The target is a YraN family protein from Senegalimassilia, possibly a single domain of it. The site combines strand residues, their neighbouring loops and one face of a helix. Every structure and binding effect described here is a computational prediction, not a measurement.

Target sequence: MVGIDTQHEAEGIAARFLTRHGYEIIARRWRCPSGTADIIARDSEELVFAGVAASRKAHPAARPVDSEKRARLESVAAAFTSRYDAECIPFRFDVVSVVIYDGSDRAMIRHHINALG

The starting binder is a nanobody, numbered sequentially rather than by an antibody scheme: EVQLVESGGGLVQAGDSLRLSCTASGRGSDTNTAAWFRQAPGKEREFVSVILSSIGLTDYADSVRGRFSISADSAKNTVYLQMNSLKPEDTAVYYCAVGARGRGLQARSERDVKHWGQGTQVTVSS

Co-folded model of the target and the binder:
Amino acid sequence: MVGIDTQHEAEGIAARFLTRHGYEIIARRWRCPSGTADIIARDSEELVFAGVAASRKAHPAARPVDSEKRARLESVAAAFTSRYDAECIPFRFDVVSVVIYDGSDRAMIRHHINALG
Amino acid sequence: EVQLVESGGGLVQAGDSLRLSCTASGRGSDTNTAAWFRQAPGKEREFVSVILSSIGLTDYADSVRGRFSISADSAKNTVYLQMNSLKPEDTAVYYCAVGARGRGLQARSERDVKHWGQGTQVTVSS
Repeated sequence: MVGIDTQHEAEGIAARFLTRHGYEIIARRWRCPSGTADIIARDSEELVFAGVAASRKAHPAARPVDSEKRARLESVAAAFTSRYDAECIPFRFDVVSVVIYDGSDRAMIRHHINALG
Repeated sequence: EVQLVESGGGLVQAGDSLRLSCTASGRGSDTNTAAWFRQAPGKEREFVSVILSSIGLTDYADSVRGRFSISADSAKNTVYLQMNSLKPEDTAVYYCAVGARGRGLQARSERDVKHWGQGTQVTVSS
């Protein structure tokens, strides 16, 4: 429900947040025919496909992930791991929620580890 | 403070191979995201290859994919570019580069580079 500029701003905030918490950023807005991964990162042992949920509302409603969205994200992960010969590296899906306040450089960030399963 | 020194350039014939080396030194030499760029005469400097050494992932420009191979030896702080099946179009000054943190496999433009080497000339005659 947010515009593309807000989404891209939130993605930058999320990437910096993950970096500060020890994650290595591997790629951002990685595209394949099945879709796009907002952020691909690595913790110490796993590839992390992090979706960025941007909002300008202070308490954004939680949105469940349906089976179609889950399947699309799994297809993106499969495409990435095939492209870079990384099929043997375990991966997970995370969500980083970012609330951006108008007129401020502050944001509220929540990191939901393994949010899709 | 990081210093990058390339070596291995030279004059070769089309079809030949060359191996470039880039050794990093200096305090804080983080070469996890290392890349090769090249600049042909009269052209802008262009991306060739990138490696994320920590996880062993690599990528290449389409013009060199299948012919060039990037690798790293972390114990020696050295990154290599194996160039096979060289073509006259590969003639360029080759630069070693260290990418800015947070760019990963997408450290593919000059603005994504934190440190540059001085370059080594590769000339491929037909």

The binder's CDR2 reaches from target E24, R42, L47 and I89 across to F80, R83 and Y84 on the helix. Its CDR3 lies along the target strand at I26, A27 and R28.

## Mutant 1: positions 52 and 55

Together, L to A at position 52 and I to L at position 55, both in CDR2, are predicted to improve binding. A52 gives up most of the packing on target I26. L55 keeps the contacts with target R42, L47 and I89 and adds E45, while binder S54 gains a hydrogen bond to R42. A better fit here may outweigh the losses, which include binder N32's hydrogen bond to target E24. Both changes are carried forward.

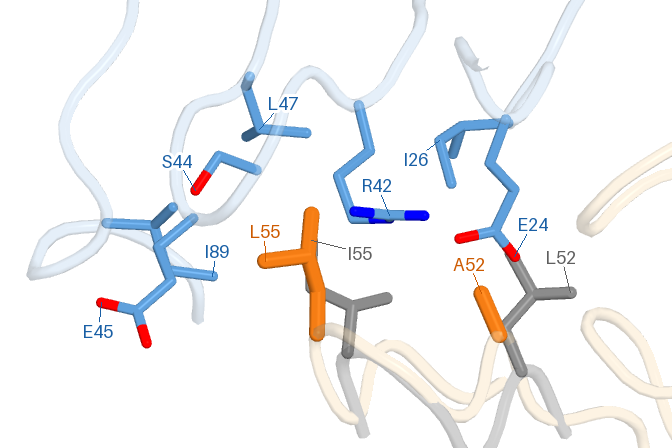
Changes at 52 and 55 near target I26, R42 and L47, with old side chains gray, new ones orange and target residues blue. In every panel, a dashed line is a polar contact in that particular model; the discussion ignores those that don't recur across predictions.

## Mutant 2: positions 32 and 55

The binder bearing N to D at position 32 and L to Y at position 55 is predicted to stick less well than the best design so far. In CDR1, D32 puts a negative charge beside target E24. The bulky Y55 touches target R42 and S44 but loses E45, L47 and I89. Repulsion and lost packing could both contribute, and neither change is kept.

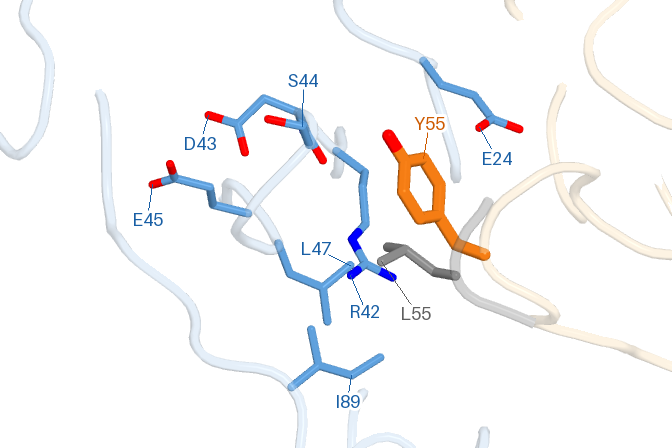
L to Y at 55, near target R42, S44 and L47.

## Mutant 3: positions 55 and 106

With L to M at position 55 and Q to L at position 106, we'd expect much weaker binding. M55 keeps most of leucine's partners, but the pose shifts. In CDR3, L106 leaves target A27 and R28 for I26 and F80, while binder L105 loses its packing on I26 and Y84. Q106's hydrogen bond to the R28 backbone, which a leucine side chain cannot make, may help hold the loop in register. Both changes are dropped.

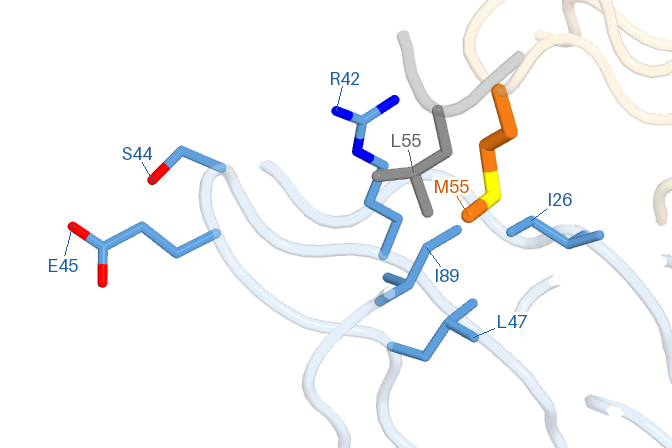
L to M at 55, near target I26, R42, L47 and I89.

## Mutant 4: positions 57 and 103

With L to W at position 57 and R to W at position 103, predicted binding deteriorates sharply. L57 normally rests against target F80, while R103 only grazes I25 and I26. The mutant has no reliable modelled pose, so whether either large ring crowds the interface is unknown. Neither is kept.

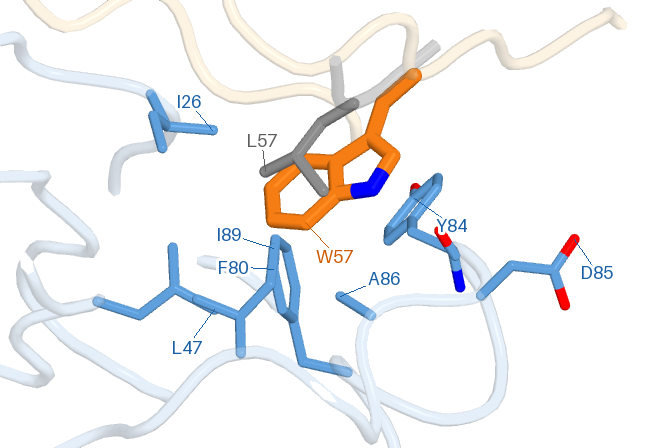
L to W at 57, near target F80, Y84 and I89.

## Mutant 5: positions 55 and 104

Introducing L to G at position 55 and G to P at position 104 greatly impairs predicted binding, leaving no dependable pose. Glycine removes the side chain that lies against target L47 and I89. Proline restricts the CDR3 backbone where it skims target I25 and I26. Either could be responsible, and both are discarded.

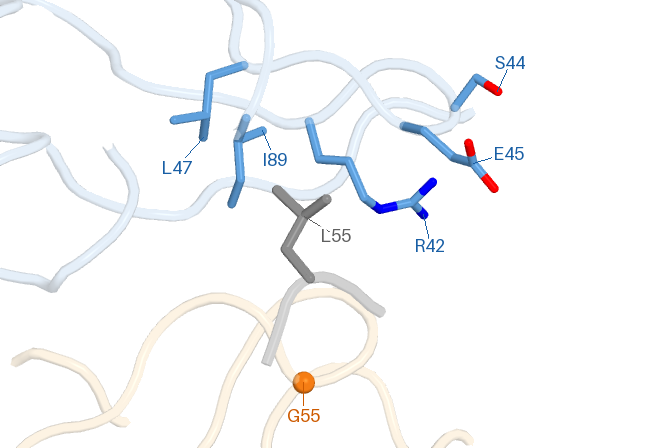
L to G at 55, laid onto the earlier pose near target R42, L47 and I89.

## Mutant 6: positions 55 and 106

The binder bearing L to E at position 55 and Q to L at position 106 is expected to stick far worse than the best design so far. Its placement is uncertain. Glutamate might pair with target R42, but it would also bring charge near E45 and the nonpolar L47. L106 again removes the side chain that bonds to target R28. Neither change stays.

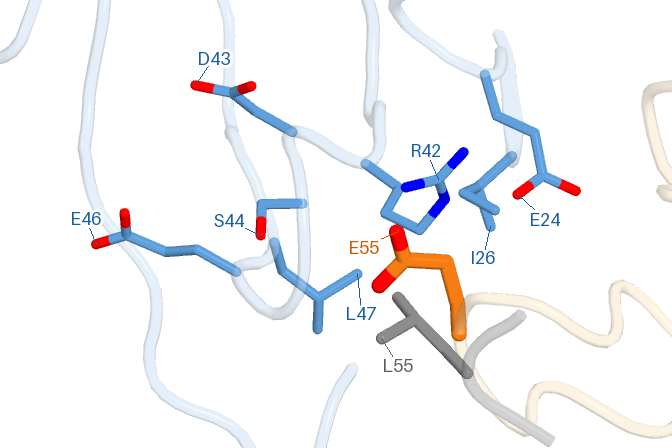
L to E at 55, laid onto the earlier pose near target E24, R42 and L47.

## Mutant 7: position 55

For L to Q at position 55 alone, we'd expect weaker binding. Q55 loses target E45, L47 and I89 and only brushes R42, and binder S54 loses its hydrogen bonds to E24 and R42. This suggests that the patch prefers a nonpolar side chain despite its charged neighbours. L55 stays.

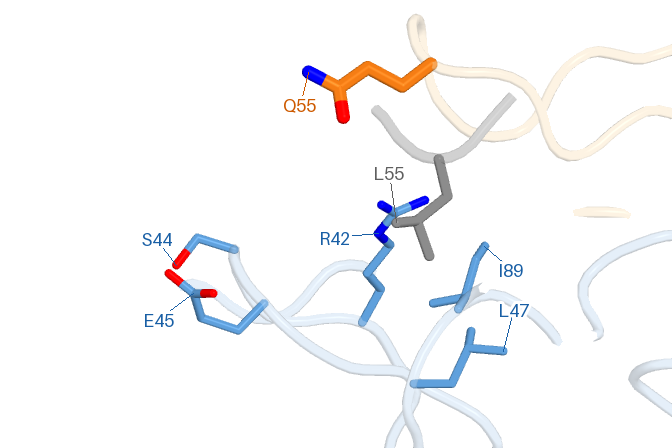
L to Q at 55, near target R42, E45, L47 and I89.

## Mutant 8: positions 55 and 103

With L to V at position 55 and R to Y at position 103, binding probably deteriorates severely, and no convincing pose emerges. Valine may be too short to span target R42, L47 and I89, while tyrosine puts a ring where R103 makes only slight contact. Their effects cannot be separated, and both are dropped.

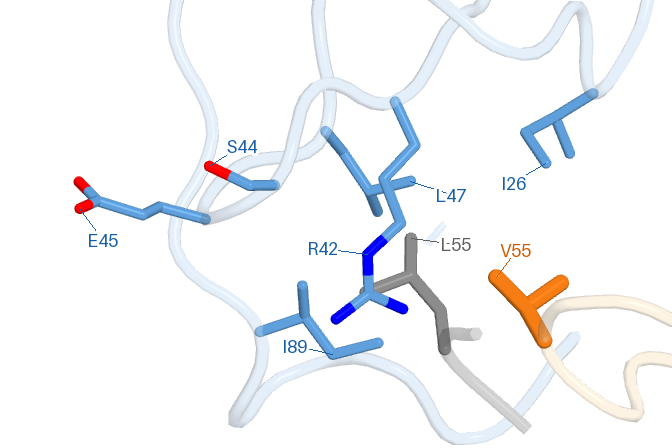
L to V at 55, near target R42, L47 and I89.

## Mutant 9: position 101

R to N at position 101, in CDR3, has essentially no effect on predicted binding. R101 touches target T19, whereas N101 has no lasting partner, and binder L105 regains a contact with target F80. The T19 contact looks dispensable, but the change is not adopted.

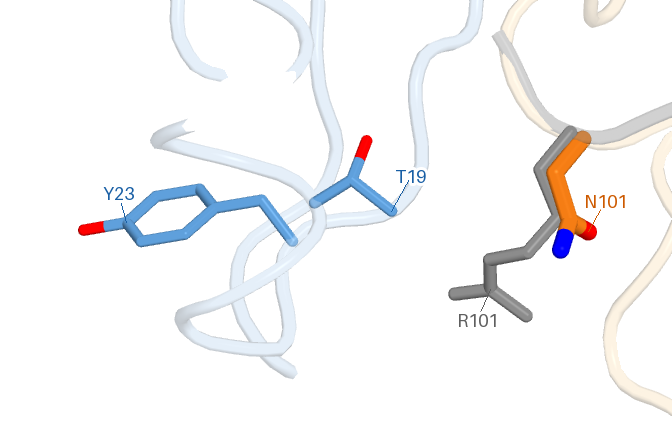
R to N at 101, near target T19 and Y23.

## Mutant 10: position 101

The binder bearing R to P at position 101 is predicted to stick better than the best design so far. Like asparagine, proline loses target T19 and finds no new partner, so contacts do not explain the gain. Its ring may steady CDR3 in a suitable shape. P101 is carried forward.

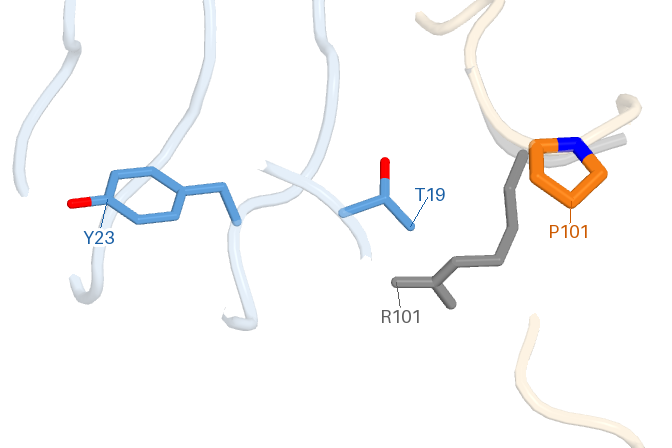
R to P at 101, near target T19 and Y23.

## Mutant 11: positions 55 and 106

For L to V at position 55 with Q to W at position 106, we'd expect far weaker binding. No trustworthy pose is found. Valine shortens the reach toward target R42 and L47, and tryptophan may be too bulky for glutamine's place against A27 and R28. Both are set aside.

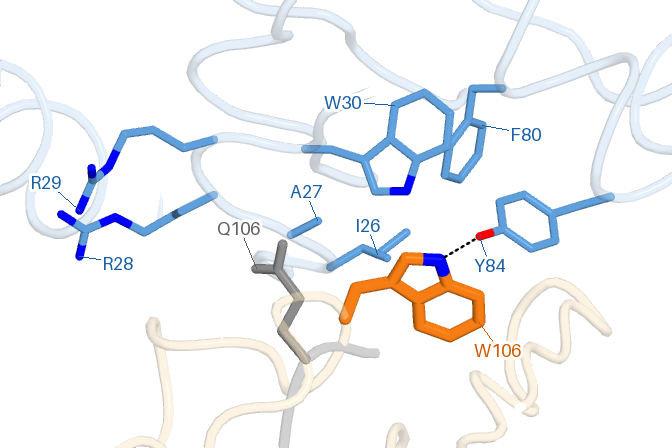
Q to W at 106, near target A27, R28 and W30.

## Mutant 12: position 105

With L to M at position 105, binding probably deteriorates. M105 preserves the backbone hydrogen bond to target I26 and the contact with Y84, but no longer packs against I26 or F80. Branched leucine seems to fill this hydrophobic patch better than the slimmer methionine, and it is retained.

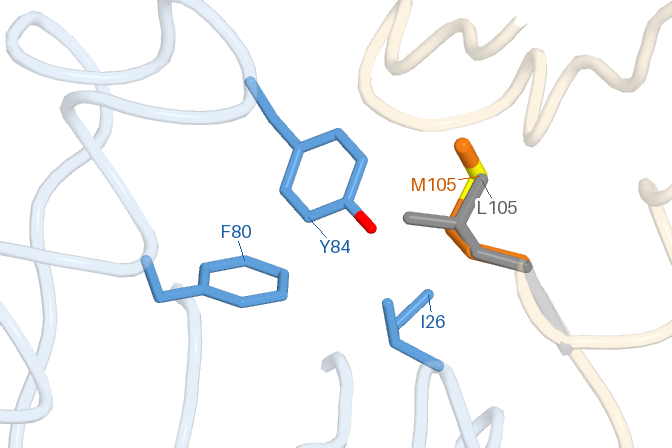
L to M at 105, near target I26, F80 and Y84.

## Mutant 13: positions 53 and 102

Introducing S to I at position 53 and G to D at position 102 improves predicted binding. G102 hardly reaches the target, whereas D102 forms a salt bridge with R28. Position 53 makes no steady contact before or after, and binder S54 loses its hydrogen bonds to target E24 and R42. The salt bridge is a plausible explanation, though I53 could contribute indirectly. Both changes are carried forward.

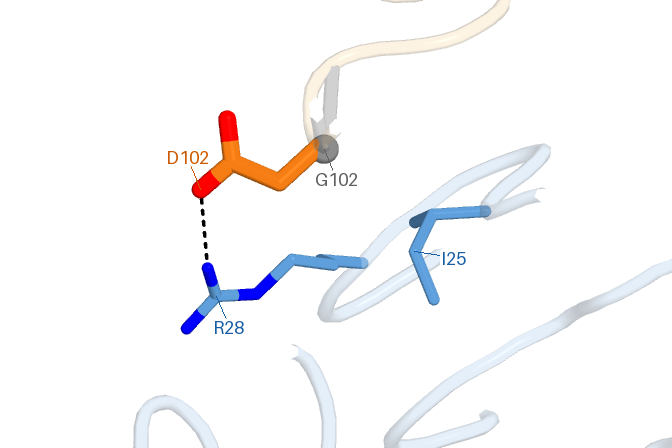
G to D at 102, near target I25 and R28.

## Mutant 14: positions 102 and 105

The binder bearing D to Y at position 102 and L to H at position 105 is expected to stick far worse, and its pose is unresolved. Tyrosine cannot form the salt bridge with target R28, and histidine brings a polar ring to where leucine meets I26 and Y84. Either could be costly, and neither is kept.

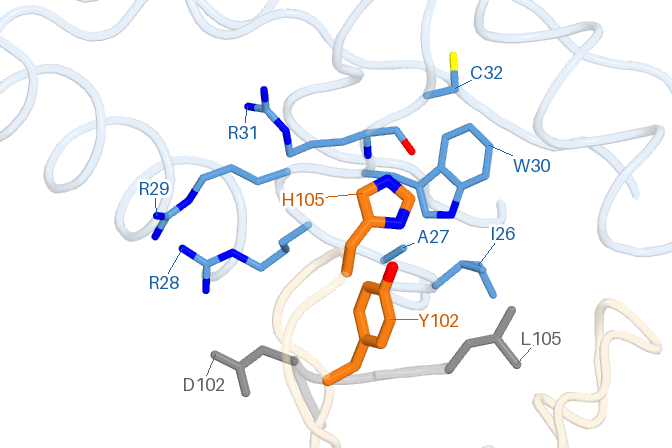
D to Y at 102 and L to H at 105, laid onto the earlier pose near target I26 and R28.

## Mutant 15: position 55

For L to I at position 55, restoring the starting residue, we'd expect weaker binding than for the best design so far. I55 still meets target R42, L47 and I89 but loses E45. Binder S54 recovers its hydrogen bonds, yet this does not compensate. Since the two residues are isomers, shape appears to matter as well as hydrophobicity. L55 stays.

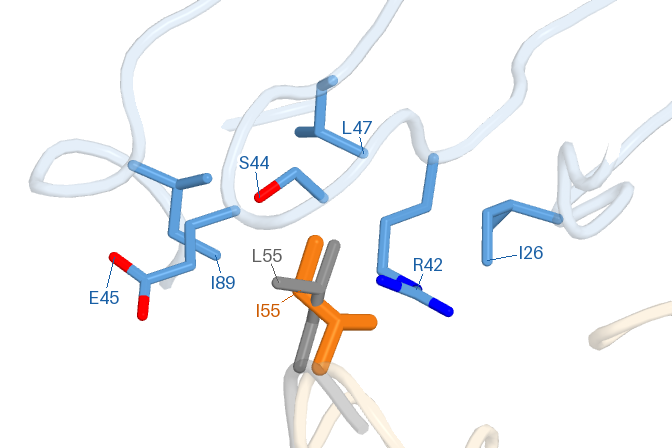
L to I at 55, near target R42, E45, L47 and I89.

## Mutant 16: position 59

With D to K at position 59, in CDR2, predicted binding deteriorates drastically and no reliable pose remains. D59 forms a salt bridge with target R83, and both packs against and hydrogen-bonds to Y84. Lysine would turn that attraction into repulsion, with binder R65 already near R83. D59 is retained.

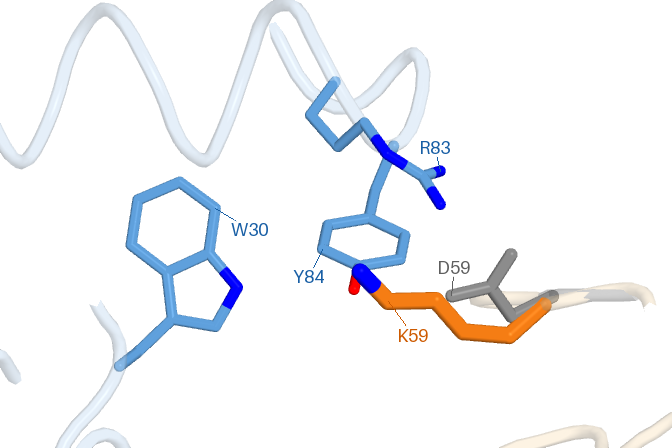
D to K at 59, laid onto the earlier pose near target R83 and Y84.

## The final design and what the target favors

The best design overall is mutant 13, carrying A52, I53, L55, P101 and D102. It has a confidently modelled interface and is predicted to bind far better than the starting design.

Final sequence: EVQLVESGGGLVQAGDSLRLSCTASGRGSDTNTAAWFRQAPGKEREFVSVIAISLGLTDYADSVRGRFSISADSAKNTVYLQMNSLKPEDTAVYYCAVGAPDRGLQARSERDVKHWGQGTQVTVSS

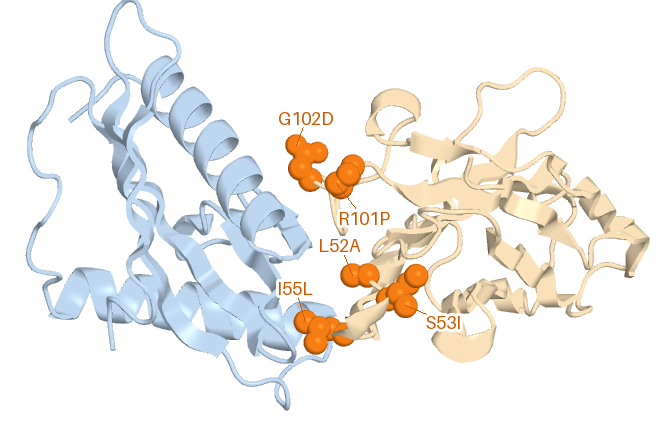
The final complex, with the target pale blue, the binder pale orange and side chains that differ from the start as orange spheres.

The predictions favor leucine at binder position 55, against target R42, E45, L47 and I89, and at 105, against I26 and Y84. Even similar nonpolar replacements fare worse. They favor aspartate at 59, facing target R83, and proline at 101, perhaps for loop shape. Aspartate at 102 facing target R28, Q106 on the R28 backbone and L57 against F80 also carry the modelled interface, though these positions are only varied alongside others.

The predictions argue against glutamine at 55 and a positive charge at 59. Less certainly, because the evidence comes from paired changes, they discourage small, acidic or aromatic residues at 55, large rings at 57, 103 or 106, and an acid beside target E24.